# Mutating a minibinder against 4-oxalocrotonate tautomerase

The target is a bacterial 4-oxalocrotonate tautomerase, or possibly one domain of it. Its binding site is made mostly of helices and loops, offering aromatic and aliphatic side chains for packing alongside backbone groups available for hydrogen bonds.

Target sequence: MPLTLTLTEGVLPAGQEQLAFTRLSDAMIKWHGWTGNAAITANIVGSIHILPVSQTFSGSQPASVAFVEWKVPAFAFSSREIQSGYIEEATSIIHAMSGGRQPRERIWVNVVHAVDGAWGIGGMALTNAQLAG

The binder has 87 residues and meets the site mainly through helices 1 and 3.

Starting design: GASSLDASKLTPQQATFVLMARYEPLLPRFLQARTEEEFERFIDRFRREVRRVAERFRGNPAGLEVVERSGREFERSFREEFRERNQ

Predicted complex (target, then binder):
């Protein structure tokens, strides 16, 4: 389940971007009860993208941003309690690590579901019905 | 039916998603458990789901191993989280 962390340069202190990725991942792990489950947590993959302020926007103007994006299978991230709790926690992680300087309205946390049948891992496209069997 | 999947050919990575798909509907019961009795009912249901998934993997030793190990690691995590919640 890929996590993509996109940040304007300077939103986080230099050298803290990897820690932010780890904290965002660990919160997802905790909310799902995956703590200490190496086989499950090995499916958390991702990348960090740092962009200059001239290449990040709010409206039509350059602005500092933070984008936290997950891709998950269609069955996952379906509990309202987890949706609300994780999104609030992930926003708070970035806000706190920015020293409170990154406005919360420019911290976006989105979990994008693959359309059912479009979850591809290891060359296999899997449906919820096939998985739930 | 069309929902059938030949688990004998799944990799250990792919097998974890079979378990996660069976677990996902149970998450609200875990999150909402307040009493020891409610929690143990969740654990009993979770164990049944792990056994059902494991049966699909009888012809796949590597997949079976990861399902059973992950099931034990899940249960350990659930018990620790429930204890912390009730402190």
């Amino acid at each position: 389940m890929p996590l993509t962390l996109t940040l304007t340069e300077g939103v986080l202190p230099a050298g803290q971007e990897q820690l932010a990725f780890t904290r965002l991942s660990d919160a997802m792990i905790k909310w799902h009860g995956w703590t200490g489950n190496a086989a499950i947590t090995a499916n958390i993959v991702g990348s960090i993208h740092i962009l200059p302020v001239s290449q990040t926007f709010s409206g039509s103007q350059p602005a500092s941003v933070a984008f936290v994006e997950w891709k998950v299978p269609a069955f996952a991230f379906s509990s309202r309690e987890i949706q609300s709790g994780y999104i609030e926690e992930a926003t708070s992680i970035i806000h706190a690590m920015s020293g409170g300087r990154q406005p919360r309205e420019r911290i976006w946390v989105n979990v994008v579901h693959a359309v059912d049948g479009a979850w591809g891992i290891g060359g296999m496209a899997l449906t919820n019905a096939q998985l739930a069997g | 039916g069309a929902s059938s999947l030949d688990a004998s050919k799944l990799t250990p990575q792919q097998a974890t998603f079979v378990l996660m798909a069976r677990y996902e509907p149970l998450l609200p019961r875990f999150l909402q458990a307040r009493t020891e009795e409610e929690f143990e009912r969740f654990i009993d249901r979770f164990r049944r789901e792990v056994r059902r998934v494991a049966e699909r993997f009888r012809g796949n030793p590597a997949g079976l191993e990861v399902v059973e190990r992950s099931g034990r690691e899940f249960e350990r995590s659930f018990r620790e989280e429930f204890r912390e919640r009730n402190q």

Every structure and binding effect here is a computer prediction, with nothing measured. Each candidate is made from the incumbent, the best design so far, and compared with it. Mutations carry forward only when a candidate becomes the incumbent.

## The binder's N-terminal loop and the flank around helix 3

For this binder, L10D is predicted to hinder binding severely. In the incumbent, Leu10 sits in the loop before helix 1 and rests against target Met124. With aspartate, no reliable bound arrangement emerges. A charged carboxylate is plausibly a poor partner for methionine, though the loop itself may also be disturbed.

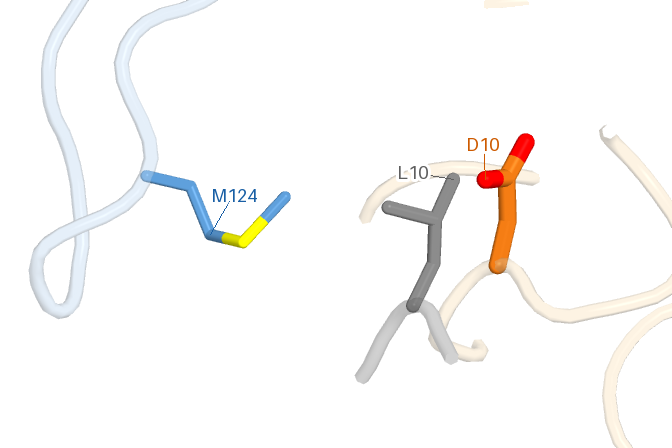
L10D beside target Met124, with the old side chain gray, the new one orange and target residues blue, as in all the close-ups. In every panel, a dashed line is a polar contact in that particular model; the text counts only contacts that most of the models share.

Here's the takeaway for L27I+E73D: predicted binding deteriorates sharply. Binder Leu27, on helix 1, touches target His32 and Ile82, while Glu73, on helix 3, lies against target Asn37 and hydrogen-bonds to the Ala38 backbone. The candidate cannot be placed with confidence. Both mutations look conservative, but one moves a branch and the other shortens the reach, and either could be responsible.

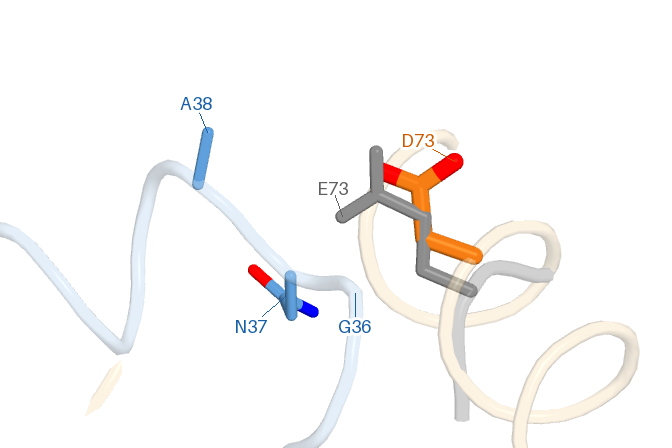
E73D with target Gly36, Asn37 and Ala38.

Under F74K, modelled binding to the target is badly impaired. Phe74, on binder helix 3, covers target Gly33, Trp34 and Ile40, and the lysine version yields no dependable complex. A long, positively charged side chain may be hard to accommodate on this largely nonpolar patch.

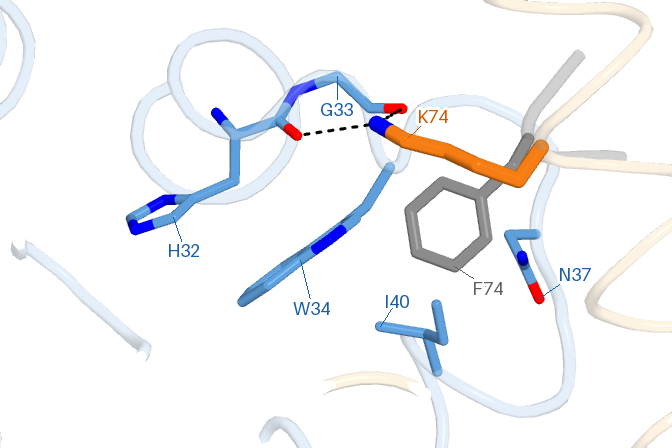
F74K near target Gly33, Trp34 and Ile40.

F74I is predicted to help binding, and this candidate becomes the incumbent. Isoleucine keeps only target Ile40 from the ring's partners. Elsewhere, binder Pro28 reaches target Ser79 and binder Leu31 reaches target Trp31, while other contacts go, including binder Met20 against target Met1. The smaller side chain may let the binder settle more comfortably overall.

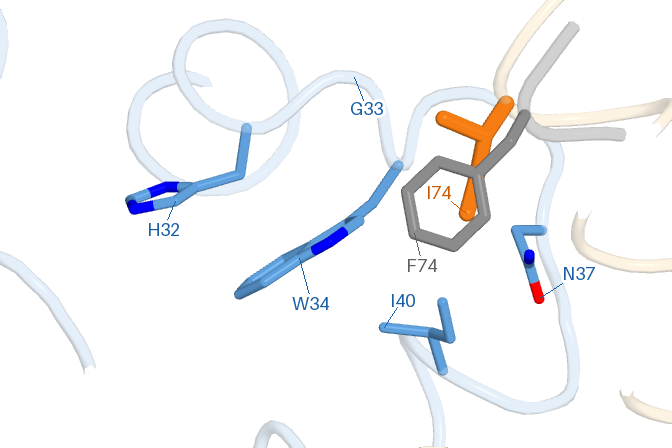
F74I among target His32, Gly33, Trp34, Asn37 and Ile40.

The takeaway for I74D is that computed binding holds about steady, so Ile74 stays. Aspartate trades packing against target Ile40 for a hydrogen bond to Asn37. Binder Ser77 gains a bond to the target's Gly33 backbone, while binder Tyr23 loses its bond to target His32. Apparently a short polar residue can serve here when it finds a partner.

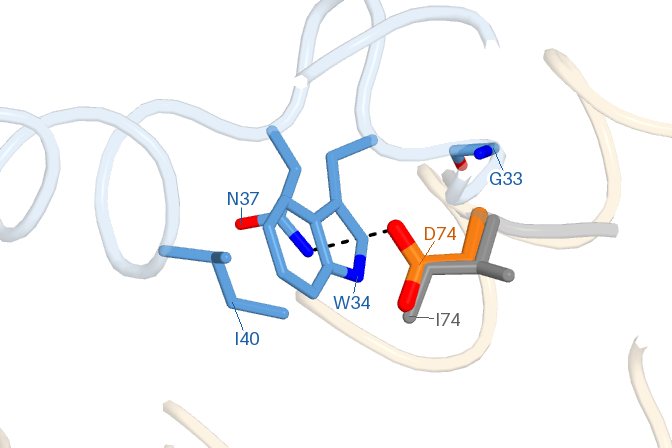
I74D with target Trp34, Asn37 and Ile40.

Predicted binding under R47E+E81Q is improved, and both mutations carry forward. Binder position 47, on helix 2, has no lasting target contact with either residue. On helix 3, Glu81 only grazes target Lys30, whereas Gln81 hydrogen-bonds to its backbone. An amide can donate to a backbone carbonyl, as a carboxylate cannot. That is an attractive explanation, but neither mutation is tested alone.

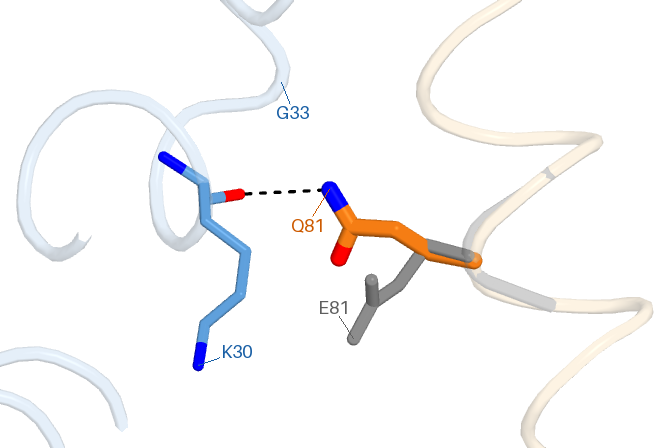
E81Q beside target Lys30 and Gly33.

## Helix 1 and the target's C-terminal end

For this binder, E24F is modelled as roughly binding-neutral, and Glu24 stays. This helix 1 glutamate lies against target Phe75 and Ala76, bonding to the Phe77 and Ser78 backbone and the Ser78 hydroxyl. Phenylalanine gives up those bonds but extends the packing to target His32 and Trp34, which may repay the loss.

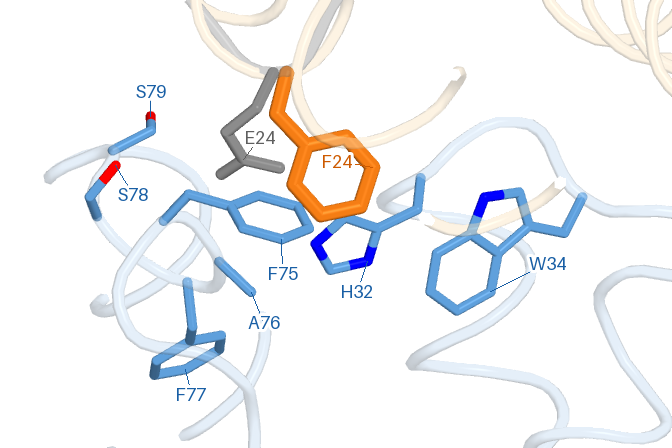
E24F with target His32, Trp34 and the loop from Phe75 to Ser79.

Here's the takeaway for V18A: predicted binding holds steady, leaving the incumbent in place. Val18, on binder helix 1, leans on target Leu131, which alanine hardly reaches. A few peripheral contacts also lapse, but binder Phe17 picks up Leu131, perhaps covering for the missing methyl groups.

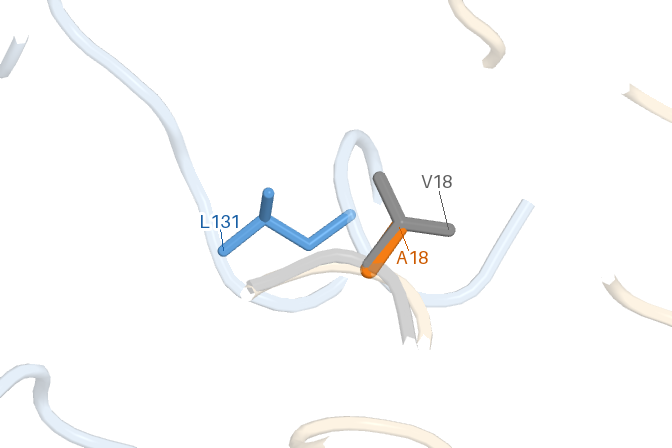
V18A next to target Leu131.

Binding under L27N is predicted to be impaired. Both leucine and asparagine touch target Ile82, but a polar amide is probably a poorer match for that hydrocarbon side chain. Hydrogen bonds from binder Arg22 to target Ala132 and from binder Gln32 to target Glu81 also disappear.

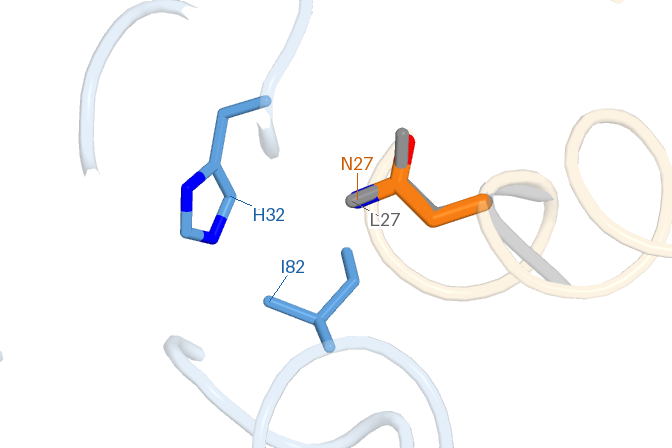
L27N with target His32 and Ile82.

F17I+E24M is expected to hinder binding greatly. Phe17, on binder helix 1, nestles among target Met1, Asn43, Pro73, Phe75, Trp119 and Ile121. Isoleucine retains only Trp119 and Ile121, and adds Leu131. Binder Met24 loses the glutamate's hydrogen bonds and has the same partners as the tolerated Phe24. That casts suspicion on losing the ring at 17, although the pair cannot prove it.

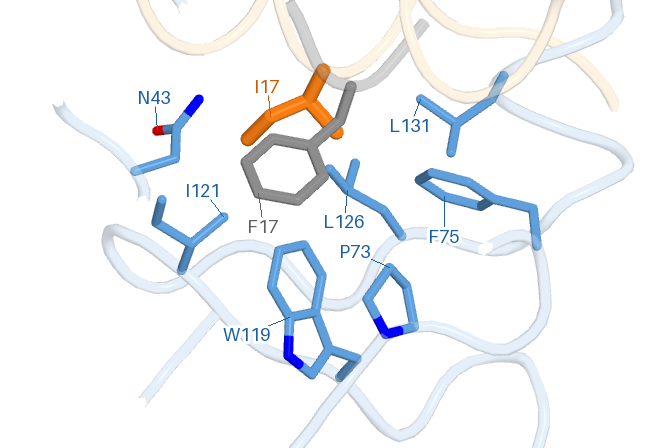
F17I among target Asn43, Pro73, Phe75, Trp119, Ile121 and Leu131.

For R56F, the upshot is that modelled binding deteriorates. Arg56 reaches from binder helix 2 to hydrogen-bond with the backbone of target Gln130 and Leu131, and touches Gly133. Phenylalanine makes no persistent target contact. Carbonyls exposed at the end of a helix suit arginine's donors, which a phenyl ring presumably cannot replace.

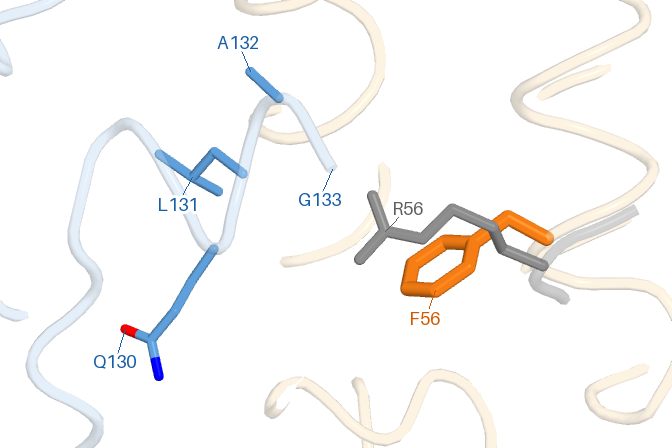
R56F by target Gln130, Leu131, Ala132 and Gly133.

Under Y23Q, predicted binding is greatly improved, making this the incumbent. On binder helix 1, tyrosine and glutamine both hydrogen-bond to target Trp34 and the His32 backbone. Binder Ile74 gains contact with Trp34, while binder Phe17 and Arg56 lose touch with target Met1 and Gly133, respectively. Glutamine may make the same bonds with less crowding, but the contacts do not explain so large a gain.

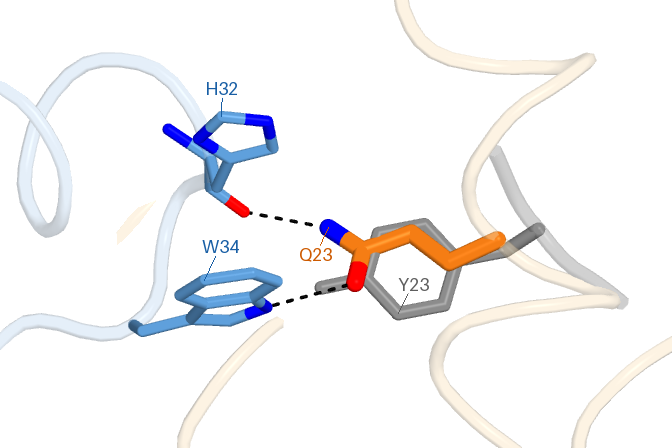
Y23Q with target His32 and Trp34.

For this binder, Q13N+V18Y is computed to hinder binding. Gln13, early in helix 1, bonds to target Asn43 and touches Ile121. The shorter asparagine bonds to Asn43 through backbone and loses Ile121. Binder Tyr18 keeps valine's contact with target Leu131 and adds Gln130, while binder Leu5 leaves target Leu126. Lost reach, added bulk or both could be the cause.

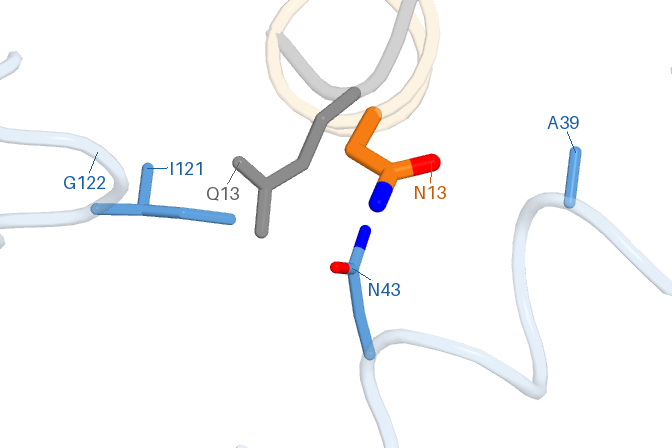
Q13N near target Ala39, Asn43, Ile121 and Gly122.

## Around target Trp34, Asn37 and the Phe75 loop

Here's the takeaway for E24N+V66F: predicted binding deteriorates steeply. Binder Asn24 still touches target Phe75 and bonds to Ser78, but swaps glutamate's bonds to the Phe77 and Ser78 backbone for bonding to that of Phe75. On binder helix 3, Phe66 presses against target Ala39, which valine only brushed. A weaker hold on the loop or a wedging ring might be at fault, and the two cannot be separated.

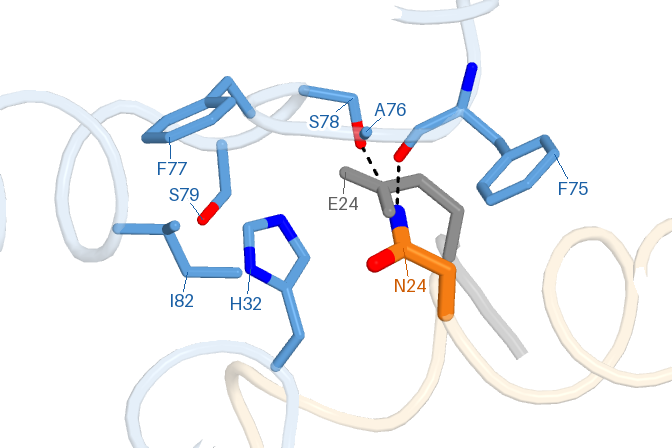
E24N beside the target loop from Phe75 to Ser79.

Modelled binding under M20W is essentially preserved, and Met20 stays. This helix 1 methionine contacts target Trp34, Ile40 and Phe75. Tryptophan drops Ile40 and adds Met1, His32, Pro73 and Ala76, while binder Phe17 loses target Phe75. The larger ring fits, but seems to gain ground partly at its neighbor's expense.

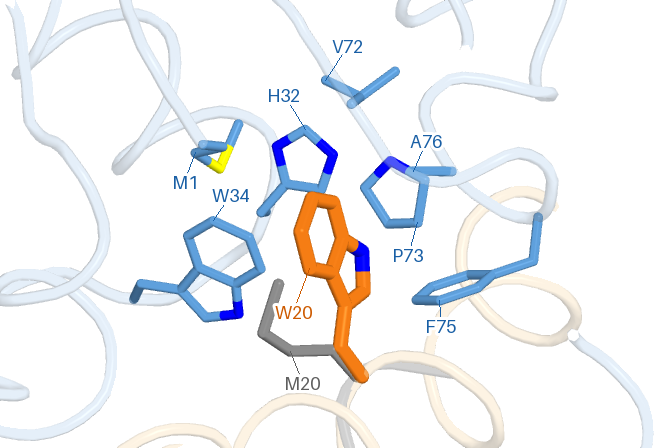
M20W among target Met1, His32, Trp34, Pro73, Phe75 and Ala76.

S70T is predicted to hinder binding. Ser70, on binder helix 3, hydrogen-bonds to target Asn37. Threonine bonds through its backbone instead and sits against target Asn37 and Ile40. Its extra methyl may turn the hydroxyl away from a useful position, though the contacts alone do not settle why added packing fails to pay.

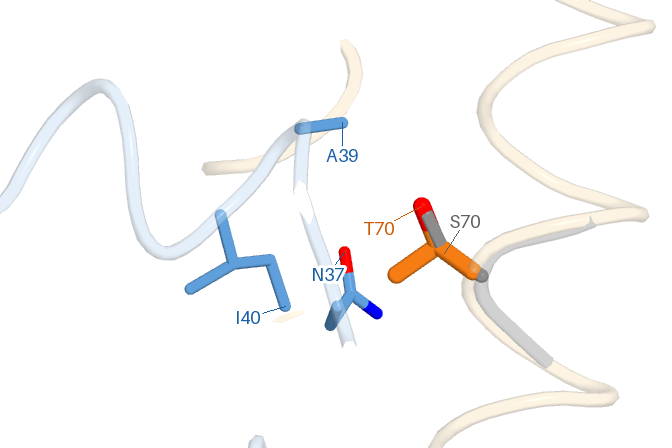
S70T with target Asn37, Ala39 and Ile40.

The takeaway for E24M+I74T is that computed binding deteriorates. Binder Met24 again exchanges hydrogen bonds to target Phe77 and Ser78 for contact with His32 and Trp34. Binder Thr74 bonds to target Asn37 but abandons isoleucine's packing against Trp34 and Ile40. Similar trades are neutral singly in E24F and I74D, but those involve other side chains and earlier incumbents, so the blame stays unassigned.

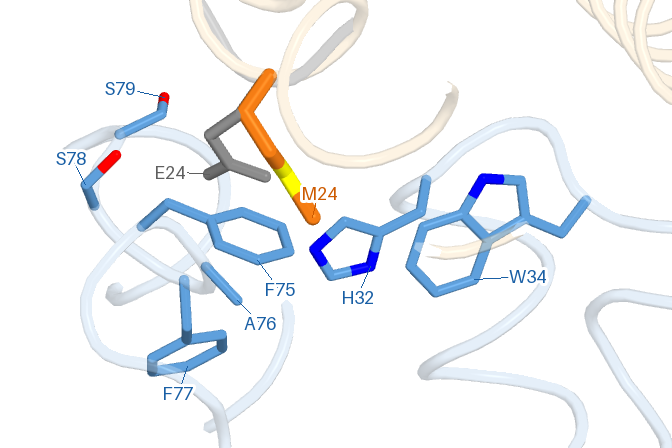
E24M with target His32, Trp34, Phe75, Ala76, Phe77 and Ser78.

Binding to the target under L27E is expected to be impaired. Glutamate keeps leucine's contact with target Ile82 but loses His32, and binder Pro28 comes away from target Ser79. As with asparagine, the likely problem is a polar group against a surface better suited to hydrocarbon.

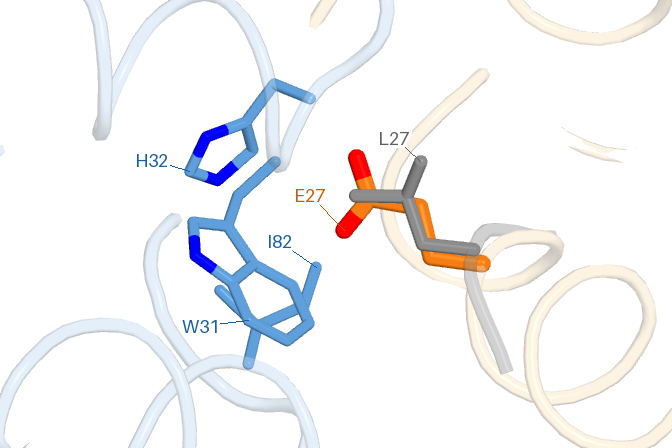
L27E near target Trp31, His32 and Ile82.

## The interface as a whole

The best design overall carries Y23Q+R47E+F74I+E81Q. It is predicted to bind far better than the starting design, and its interface is modelled with confidence.

Final design: GASSLDASKLTPQQATFVLMARQEPLLPRFLQARTEEEFERFIDRFEREVRRVAERFRGNPAGLEVVERSGREIERSFREQFRERNQ

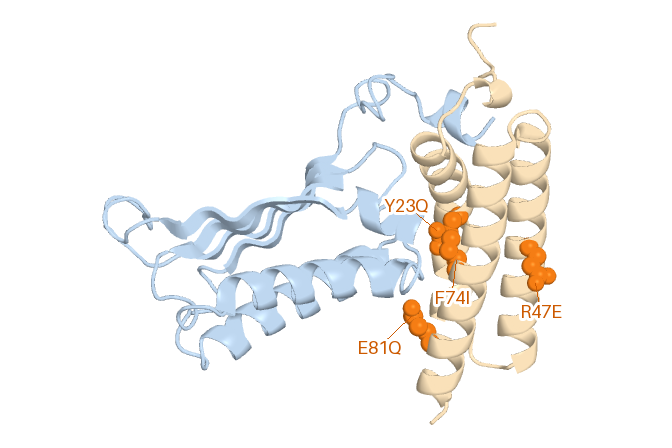
The whole final complex, with the target pale blue, the binder pale orange and the side chains that differ from the start shown as orange spheres.

The predictions favor a binder whose helix 1 lays nonpolar side chains across the site. Binder Phe17 occupies the patch around target Pro73, Phe75, Trp119 and Ile121 and looks worth keeping, although its only replacement comes in a pair. Position 20 takes methionine or tryptophan, position 18 can shrink to alanine, and position 27 prefers leucine against target Ile82.

Around that core, the models favor side chains that hydrogen-bond to the target's backbone. The clearest cases are binder Gln23 at target His32 and binder Arg56 at target Gln130 and Leu131. Binder Gln81 at target Lys30 fits the theme, but shares its credit with R47E. Binder Glu24 holds the loop at target Phe77 and Ser78, though phenylalanine does about as well through packing. On helix 3, serine is preferred to threonine at 70, and isoleucine to phenylalanine at 74, where aspartate is also tolerated.

The predictions argue against aspartate at binder position 10, asparagine or glutamate at 27, phenylalanine at 56 and lysine at 74. They also give little reason to add bulk just to touch more of this target, since a side chain's fit and its polar partners appear to matter more.